# Minibinder mutations against KorA

The target is the bacterial 2-oxoglutarate oxidoreductase subunit KorA: MAEFIGLAYFAEIPAVLINVQRGGPSTGMPTRTQQADVLACAYASHGDTRHVLLFPEDPHECFEMSAQALDLAERLQTPVFVMSDLDIGMNQRLCRPFAWDDDREYDRGKVMTREALDAGTDFGRYLDVDGDGIPYRTYPGTHPTKGGYFTRGTTKNAYAVYSEAGADYIYNMQRLRQKFETAKSLVPLPVLTAARYPARFAAIFYGSTGPAMQEALAALAEQGIYLNALRIRAFPFQNEIADFIAAHSKVFVFEQNFDGQLTTLLINEAHANPASLVPVLHYDGTPITARFITQEIAERVARLNVRPLRENMVA

Starting binder: GDDYSITVIINANDDDDDDDDDDDDRRRREEAREFVALLVAFLAPILKRAGYENARIPVYYDDDDDDS

Structure prediction before any mutation:
């Protein structure tokens, strides 16, 4: 698996990888990984990589994001991961196929036309023509004599010729990074649940935590505790995510893993201030609940609201 | 090459035979496998309509073997 991902990344071959995690209760087997694969997928394979991740919250979004991943992989010419969680306790009606739109158009991305090649358009398989880091490609049969190239999983120049020149390697790596930045405008946006009143504190969450978070926010509002909550749906992170974090004094980051992997990714990739982030970790092998979320937030909010008085008693 | 195919891979959690499972654990494994089958059934026609008639959707399960 890792060798394929690395080849597809550097050769820029479209692929969709659906990571279906089993999160069901086990008979107390601690070797059974319920670790989120966030960091493993984000940086998968050897070398300096960045992969597109999608985070569906339920079976409906899993189907929709799997279809969106096809378009993204073709547009971006890269592996796209769908970070699914099948053990979210959904009823069987959510697992049934959806009606498909027969008129849906599929995005093939940047494909050279025969007319453009006949007109003498400069074609390089790994050339950044538009300044967005995404190169053009050809299909078999695009042109009888023009537009041929070798797919290169190794270092190459912009025209797909094997090259170990440092300048060619630098060009490719910088272009791949620019392409990943361009992906921010193509991946699903985060979903905001705004507090009824201005709030000092916020929550960030992803994946199967979504339904439990919505119930918890309602319960907290009944207790007079108001939070803005942001569901992250993709990596790379849009600027809105960094702005959301910067707008709050504390952001509770809910994760179903021991290491706080999304928190680490937010610090590294969104440049979030670590002092603003409070990881709230649920990793006992049971599904995360609204009761857990409500209790953890209420306790922390209470402590934060009282701390200035206790700290002022220290000489 | 000049291959325009897209690769779609499903990496599912292993759910090998387990003689000691209770009814709830067995039901959850069956539901997880059913969901993967629904995903394949959903994606296969999409790939065909998009022109990827030779596309395959391999499903990988983790093994319980200890070859680490």

Every structure and binding effect here comes from computational prediction, not measurement.

## R28E and I46T

Predicted binding is essentially unchanged from the starting design, our first reference. On the binder's helix, E28 gains a salt bridge to KorA's R32, while T46 touches the target's W100 and Y106 as isoleucine does. The new bridge may offset the less hydrophobic threonine. Neither mutation is kept.

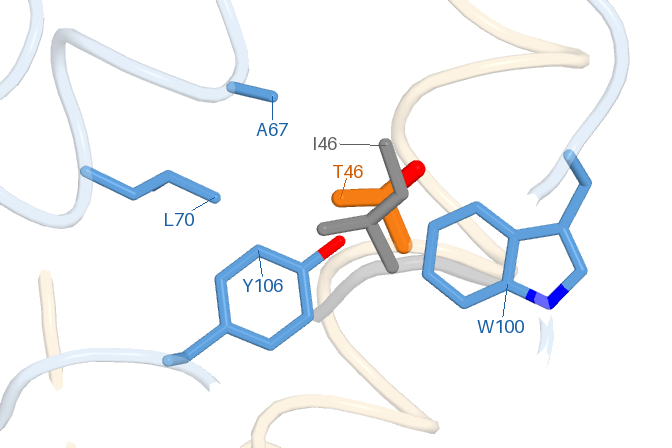
I46T beside KorA's A67, L70, W100 and Y106, with the old side chain gray, the new one orange and target residues blue. Only one of the repeated predictions is pictured each time, with dashes for its possible hydrogen bonds; the text counts only contacts that most of the models share.

## D25S and A50L

This variant leaves predicted affinity about level, so the reference stays. S25 only grazes KorA's T31. L50 retains alanine's contact with target Y106 and backbone hydrogen bond to R108, and now also leans against R108, apparently to little benefit.

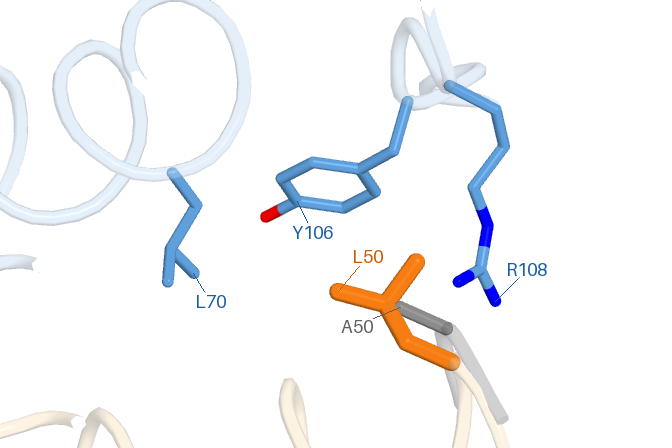
A50L with KorA's L70, Y106 and R108.

## D2R and N13P

Predicted affinity rises, making this the new reference. Residue 2 has no steady target contact either way. Just past the binder's first strand, N13 touches only KorA's R22, whereas proline also reaches V20 and L86. That nonpolar contact is the likelier cause, although the mutations are not tested separately.

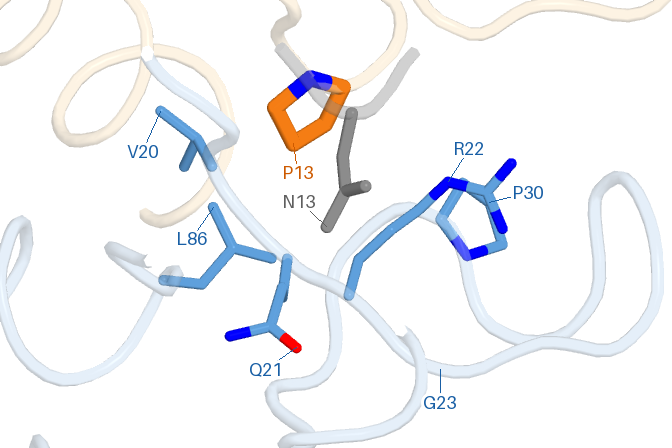
N13P among KorA's V20, Q21, R22, G23, P30 and L86.

## Y4D and T7F

Predicted binding is reduced, and the pair is dropped. The binder's loop residue Y4 rests against target R108 and Y139, and aspartate loses both. F7 adds contacts with KorA's I13, P14 and A15, but these seemingly cannot make up for the missing tyrosine.

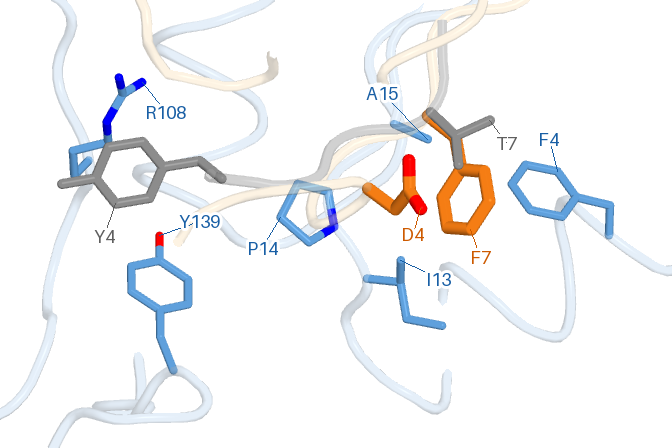
T7F and Y4D with KorA's F4, I13, P14, A15, R108 and Y139.

## I10S and I46V

Predicted affinity falls sharply, and the variant is discarded. In the reference, strand residue I10 lies against KorA's I18 and helix residue I46 against its Y106. The variant cannot be placed reliably, so there are no new contacts to read. Since threonine is tolerated at 46, losing the hydrophobic side chain at 10 is the stronger suspect.

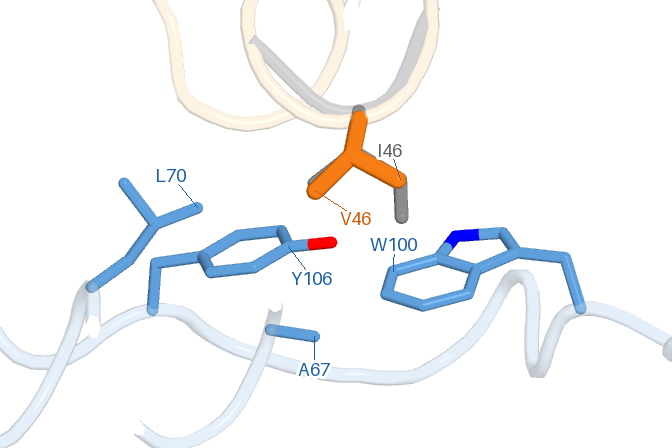
I46V near KorA's A67, L70, W100 and Y106.

## D25E and F35W

Here predicted binding is improved, and the variant becomes the reference. On the helix, W35 keeps phenylalanine's contacts with target C62, F63, I88 and G89, extends to V20 and P59, and hydrogen-bonds to S84. E25 gives up aspartate's salt bridge to KorA's R32 and just brushes T31. The gain therefore probably comes from the indole, which fills more of the pocket and brings an NH donor.

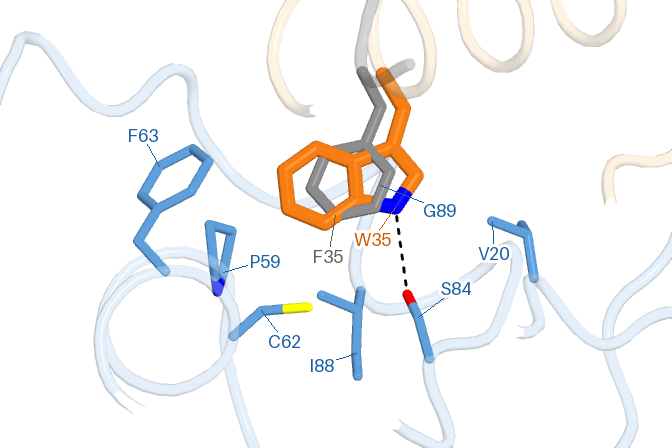
F35W amid KorA's V20, P59, C62, F63, S84, I88 and G89.

## W35S and R49M

The result is a large fall in predicted affinity, so the reference stands. Of tryptophan's pocket partners, S35 retains only KorA's G89. M49 touches target W100 but loses arginine's salt bridge and hydrogen bond to D102. Both the emptied pocket and the lost charge pair could contribute.

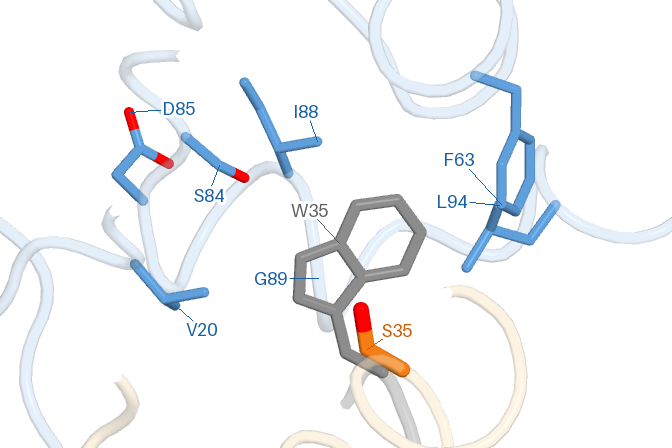
W35S with KorA's V20, F63, S84, D85, I88, G89 and L94.

## T7I and R28E

Predicted binding is greatly reduced, and neither mutation is adopted. I7 preserves threonine's contact with KorA's F4 and backbone bond to V16, adding A15. E28 replaces a like-charge approach to target R32 with a salt bridge, but forfeits arginine's hydrogen bonds to T31 and contact with M90. R28 lacks these contacts in the starting design, which may explain why R28E seemed harmless there.

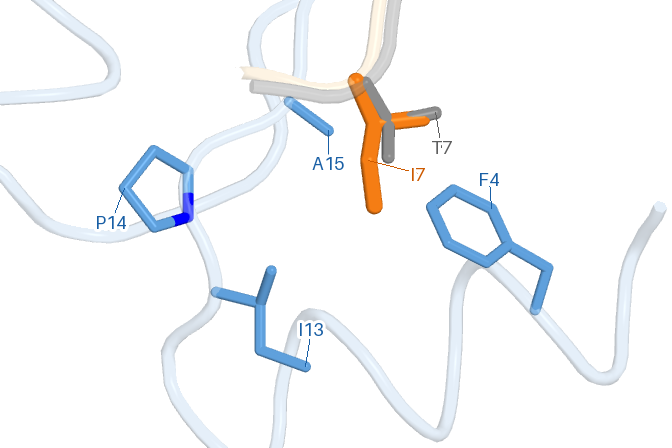
T7I beside KorA's F4, I13, P14 and A15.

## I10T and L43M

With this pair, predicted affinity falls steeply, and the reference is retained. T10 hydrogen-bonds to KorA's N19 and takes the backbone bonds to I18 and V20 that normally belong to binder N11. Binder I6 likewise pairs with target V16, normally T7's partner, suggesting that the strand has slipped by one residue. Binder Y4 loses its contacts too, and helix residue 43 moves from target I18 to S66.

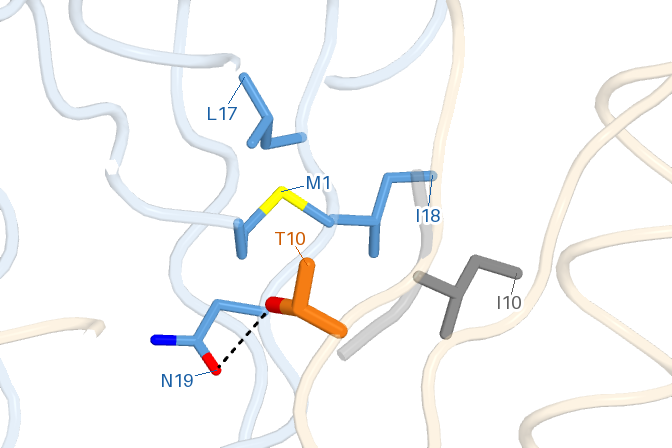
I10T with KorA's M1, L17, I18 and N19, the old binder overlaid on the new pose.

## T7I and I10W

Predicted binding is strongly reduced, so this variant is set aside. W10 takes the backbone bonds to KorA's I18 and V20, with its side chain against M1, N19, C41 and F81. I7 leaves target F4 for V16 and I18, and binder Y4 comes loose. This again looks like a slipped strand, so a larger hydrophobe seems no substitute for I10.

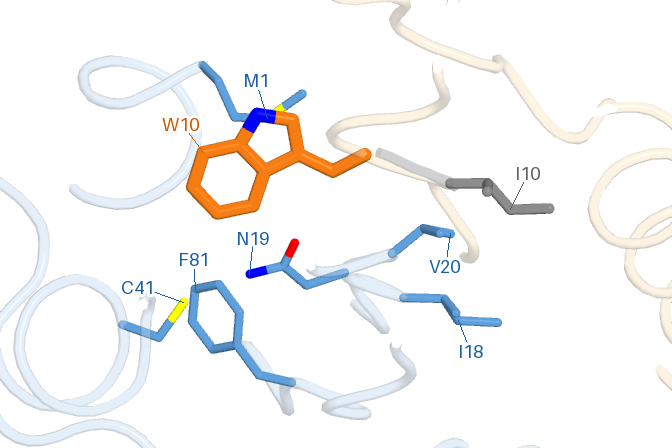
I10W among KorA's M1, I18, N19, V20, C41 and F81.

## L38F and Y52F

A large drop in predicted affinity rules this variant out. F52, in the loop after the helix, still touches KorA's E74, but without a hydroxyl it loses the hydrogen bonds to E74 and R108. F38 contacts target F98 instead of F63, which also loses touch with binder W35 and L39. Either disruption could account for the drop.

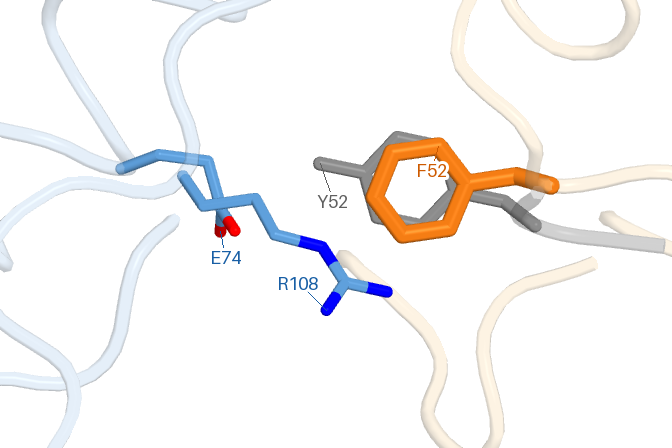
Y52F with KorA's E74 and R108.

## Y4F and R49Y

Predicted affinity falls, and the reference holds. Binder F4 keeps tyrosine's contacts with target R108 and Y139. Y49 still touches KorA's D102 but makes neither the salt bridge nor the hydrogen bond to its backbone, pointing to arginine as the more important loss.

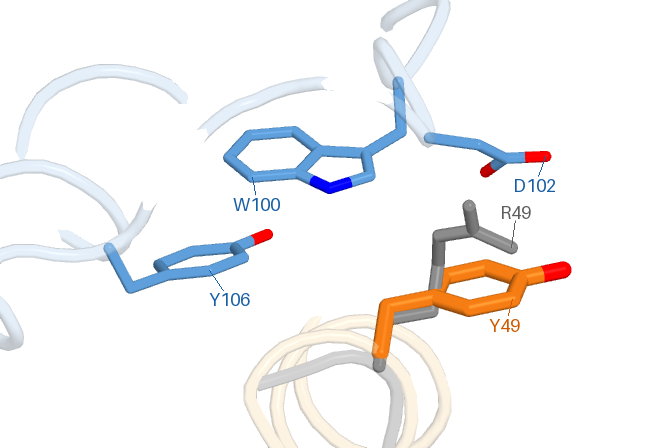
R49Y near KorA's W100, D102 and Y106.

## N11H and E31R

Predicted binding is about the same, and neither mutation is carried forward. H11 maintains the backbone bonds to KorA's I18 and V20 and adds a hydrogen bond to N19. On the helix, R31 makes fuller contact with target M90 but approaches the positive R93. Small gains and costs may cancel.

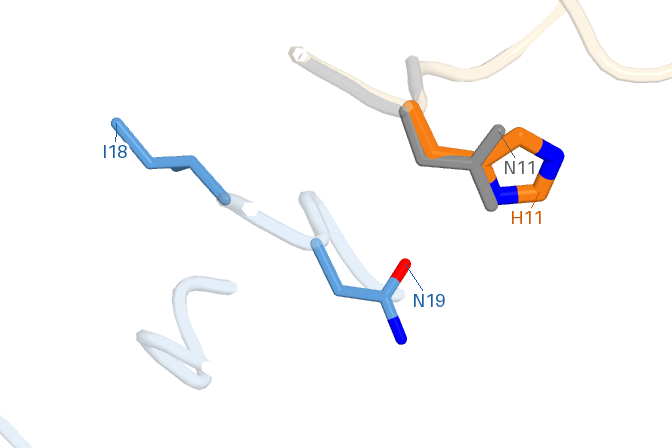
N11H beside KorA's I18 and N19.

## P45E and I46L

Predicted affinity rises, and this variant takes over as the reference. L46 keeps isoleucine's contacts with KorA's W100 and Y106 and also reaches S66, A67 and L70, suggesting that its shape suits this hollow better. E45 gains contact with target W100, and removing proline may also steady the helix. Their separate contributions are unknown.

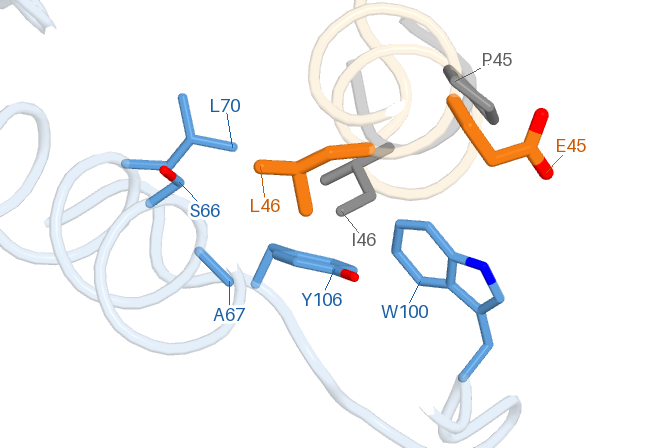
I46L and P45E with KorA's S66, A67, L70, W100 and Y106.

## L39A and L46Y

Predicted binding is much reduced, and the pair is rejected. A39 loses leucine's contact with KorA's I18 and only skims F63. Y46 hydrogen-bonds to target R104 and keeps most of leucine's partners, but loses S66. A gap at 39, excess bulk at 46, or both may be responsible.

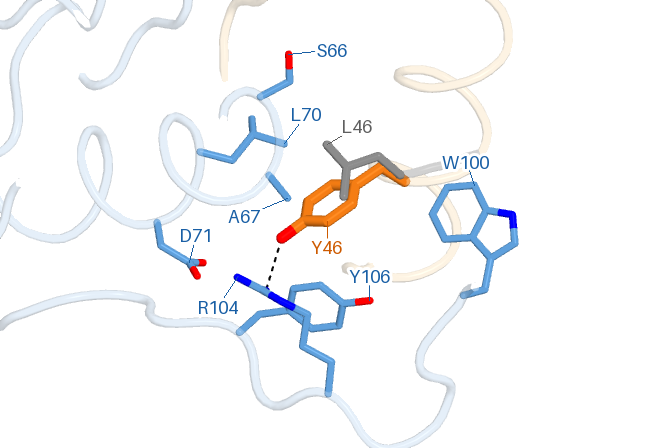
L46Y among KorA's S66, A67, L70, D71, W100, R104 and Y106.

## T7I and P13D

This variant lowers predicted affinity and is not kept. D13 forms a salt bridge with KorA's R22 and touches P30, but surrenders proline's contacts with V20 and L86, probably a poor trade. I7 keeps its backbone bond to target V16 while losing contact with A15.

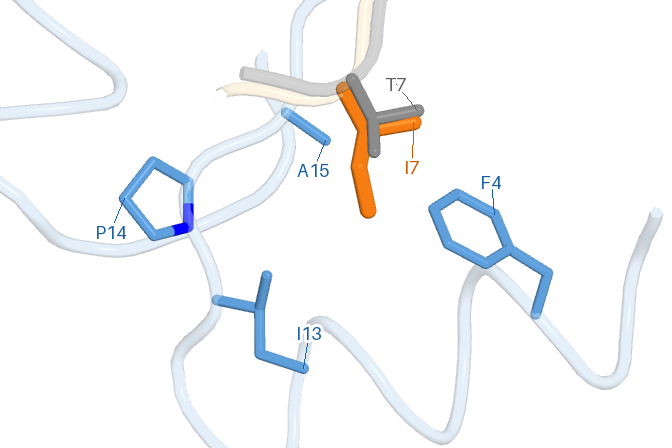
T7I with KorA's F4, I13, P14 and A15.

## What the predictions favor

The best design carries D2R, N13P, D25E, F35W, P45E and I46L. Its modelled interface is confident, and its predicted binding is greatly improved over the start.

Final binder: GRDYSITVIINAPDDDDDDDDDDDERRRREEAREWVALLVAFLAELLKRAGYENARIPVYYDDDDDDS

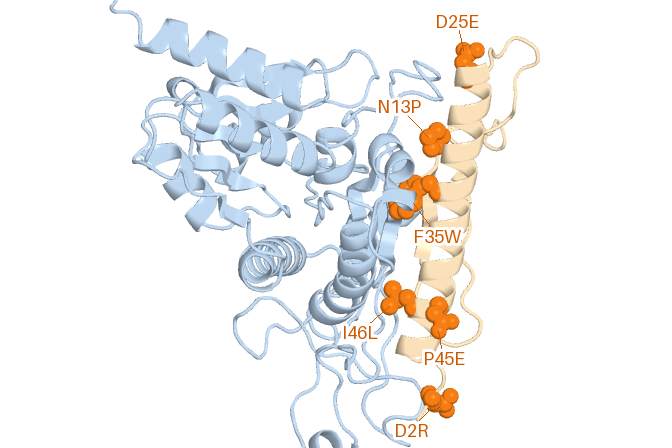
The final complex, with KorA pale blue, the binder pale orange and side chains that differ from the start as orange spheres.

The predictions favor a binder strand whose residues 7, 9 and 11 pair through the backbone with KorA's V16, I18 and V20. Keep isoleucine at 10, since variants with serine, threonine or tryptophan there all fare badly. Variants replacing T7 also do worse, though each carries a second mutation. Around the strand, an aromatic at 4 suits target Y139, and proline at 13 suits V20 and L86.

The helix needs well-fitted hydrophobic side chains: tryptophan at 35 for the pocket by KorA's F63 and S84, leucines at 38 and 39 against F63 and I18, and leucine at 46 between L70, W100 and Y106. The favored polar anchors are binder R28 at target T31, R49 at D102, and the Y52 hydroxyl at E74 and R108.

Avoid shrinking the hydrophobic anchors, shifting the strand or giving up established contacts for a new salt bridge. Extra bulk appears to help only where, as at 35, the target has room for it.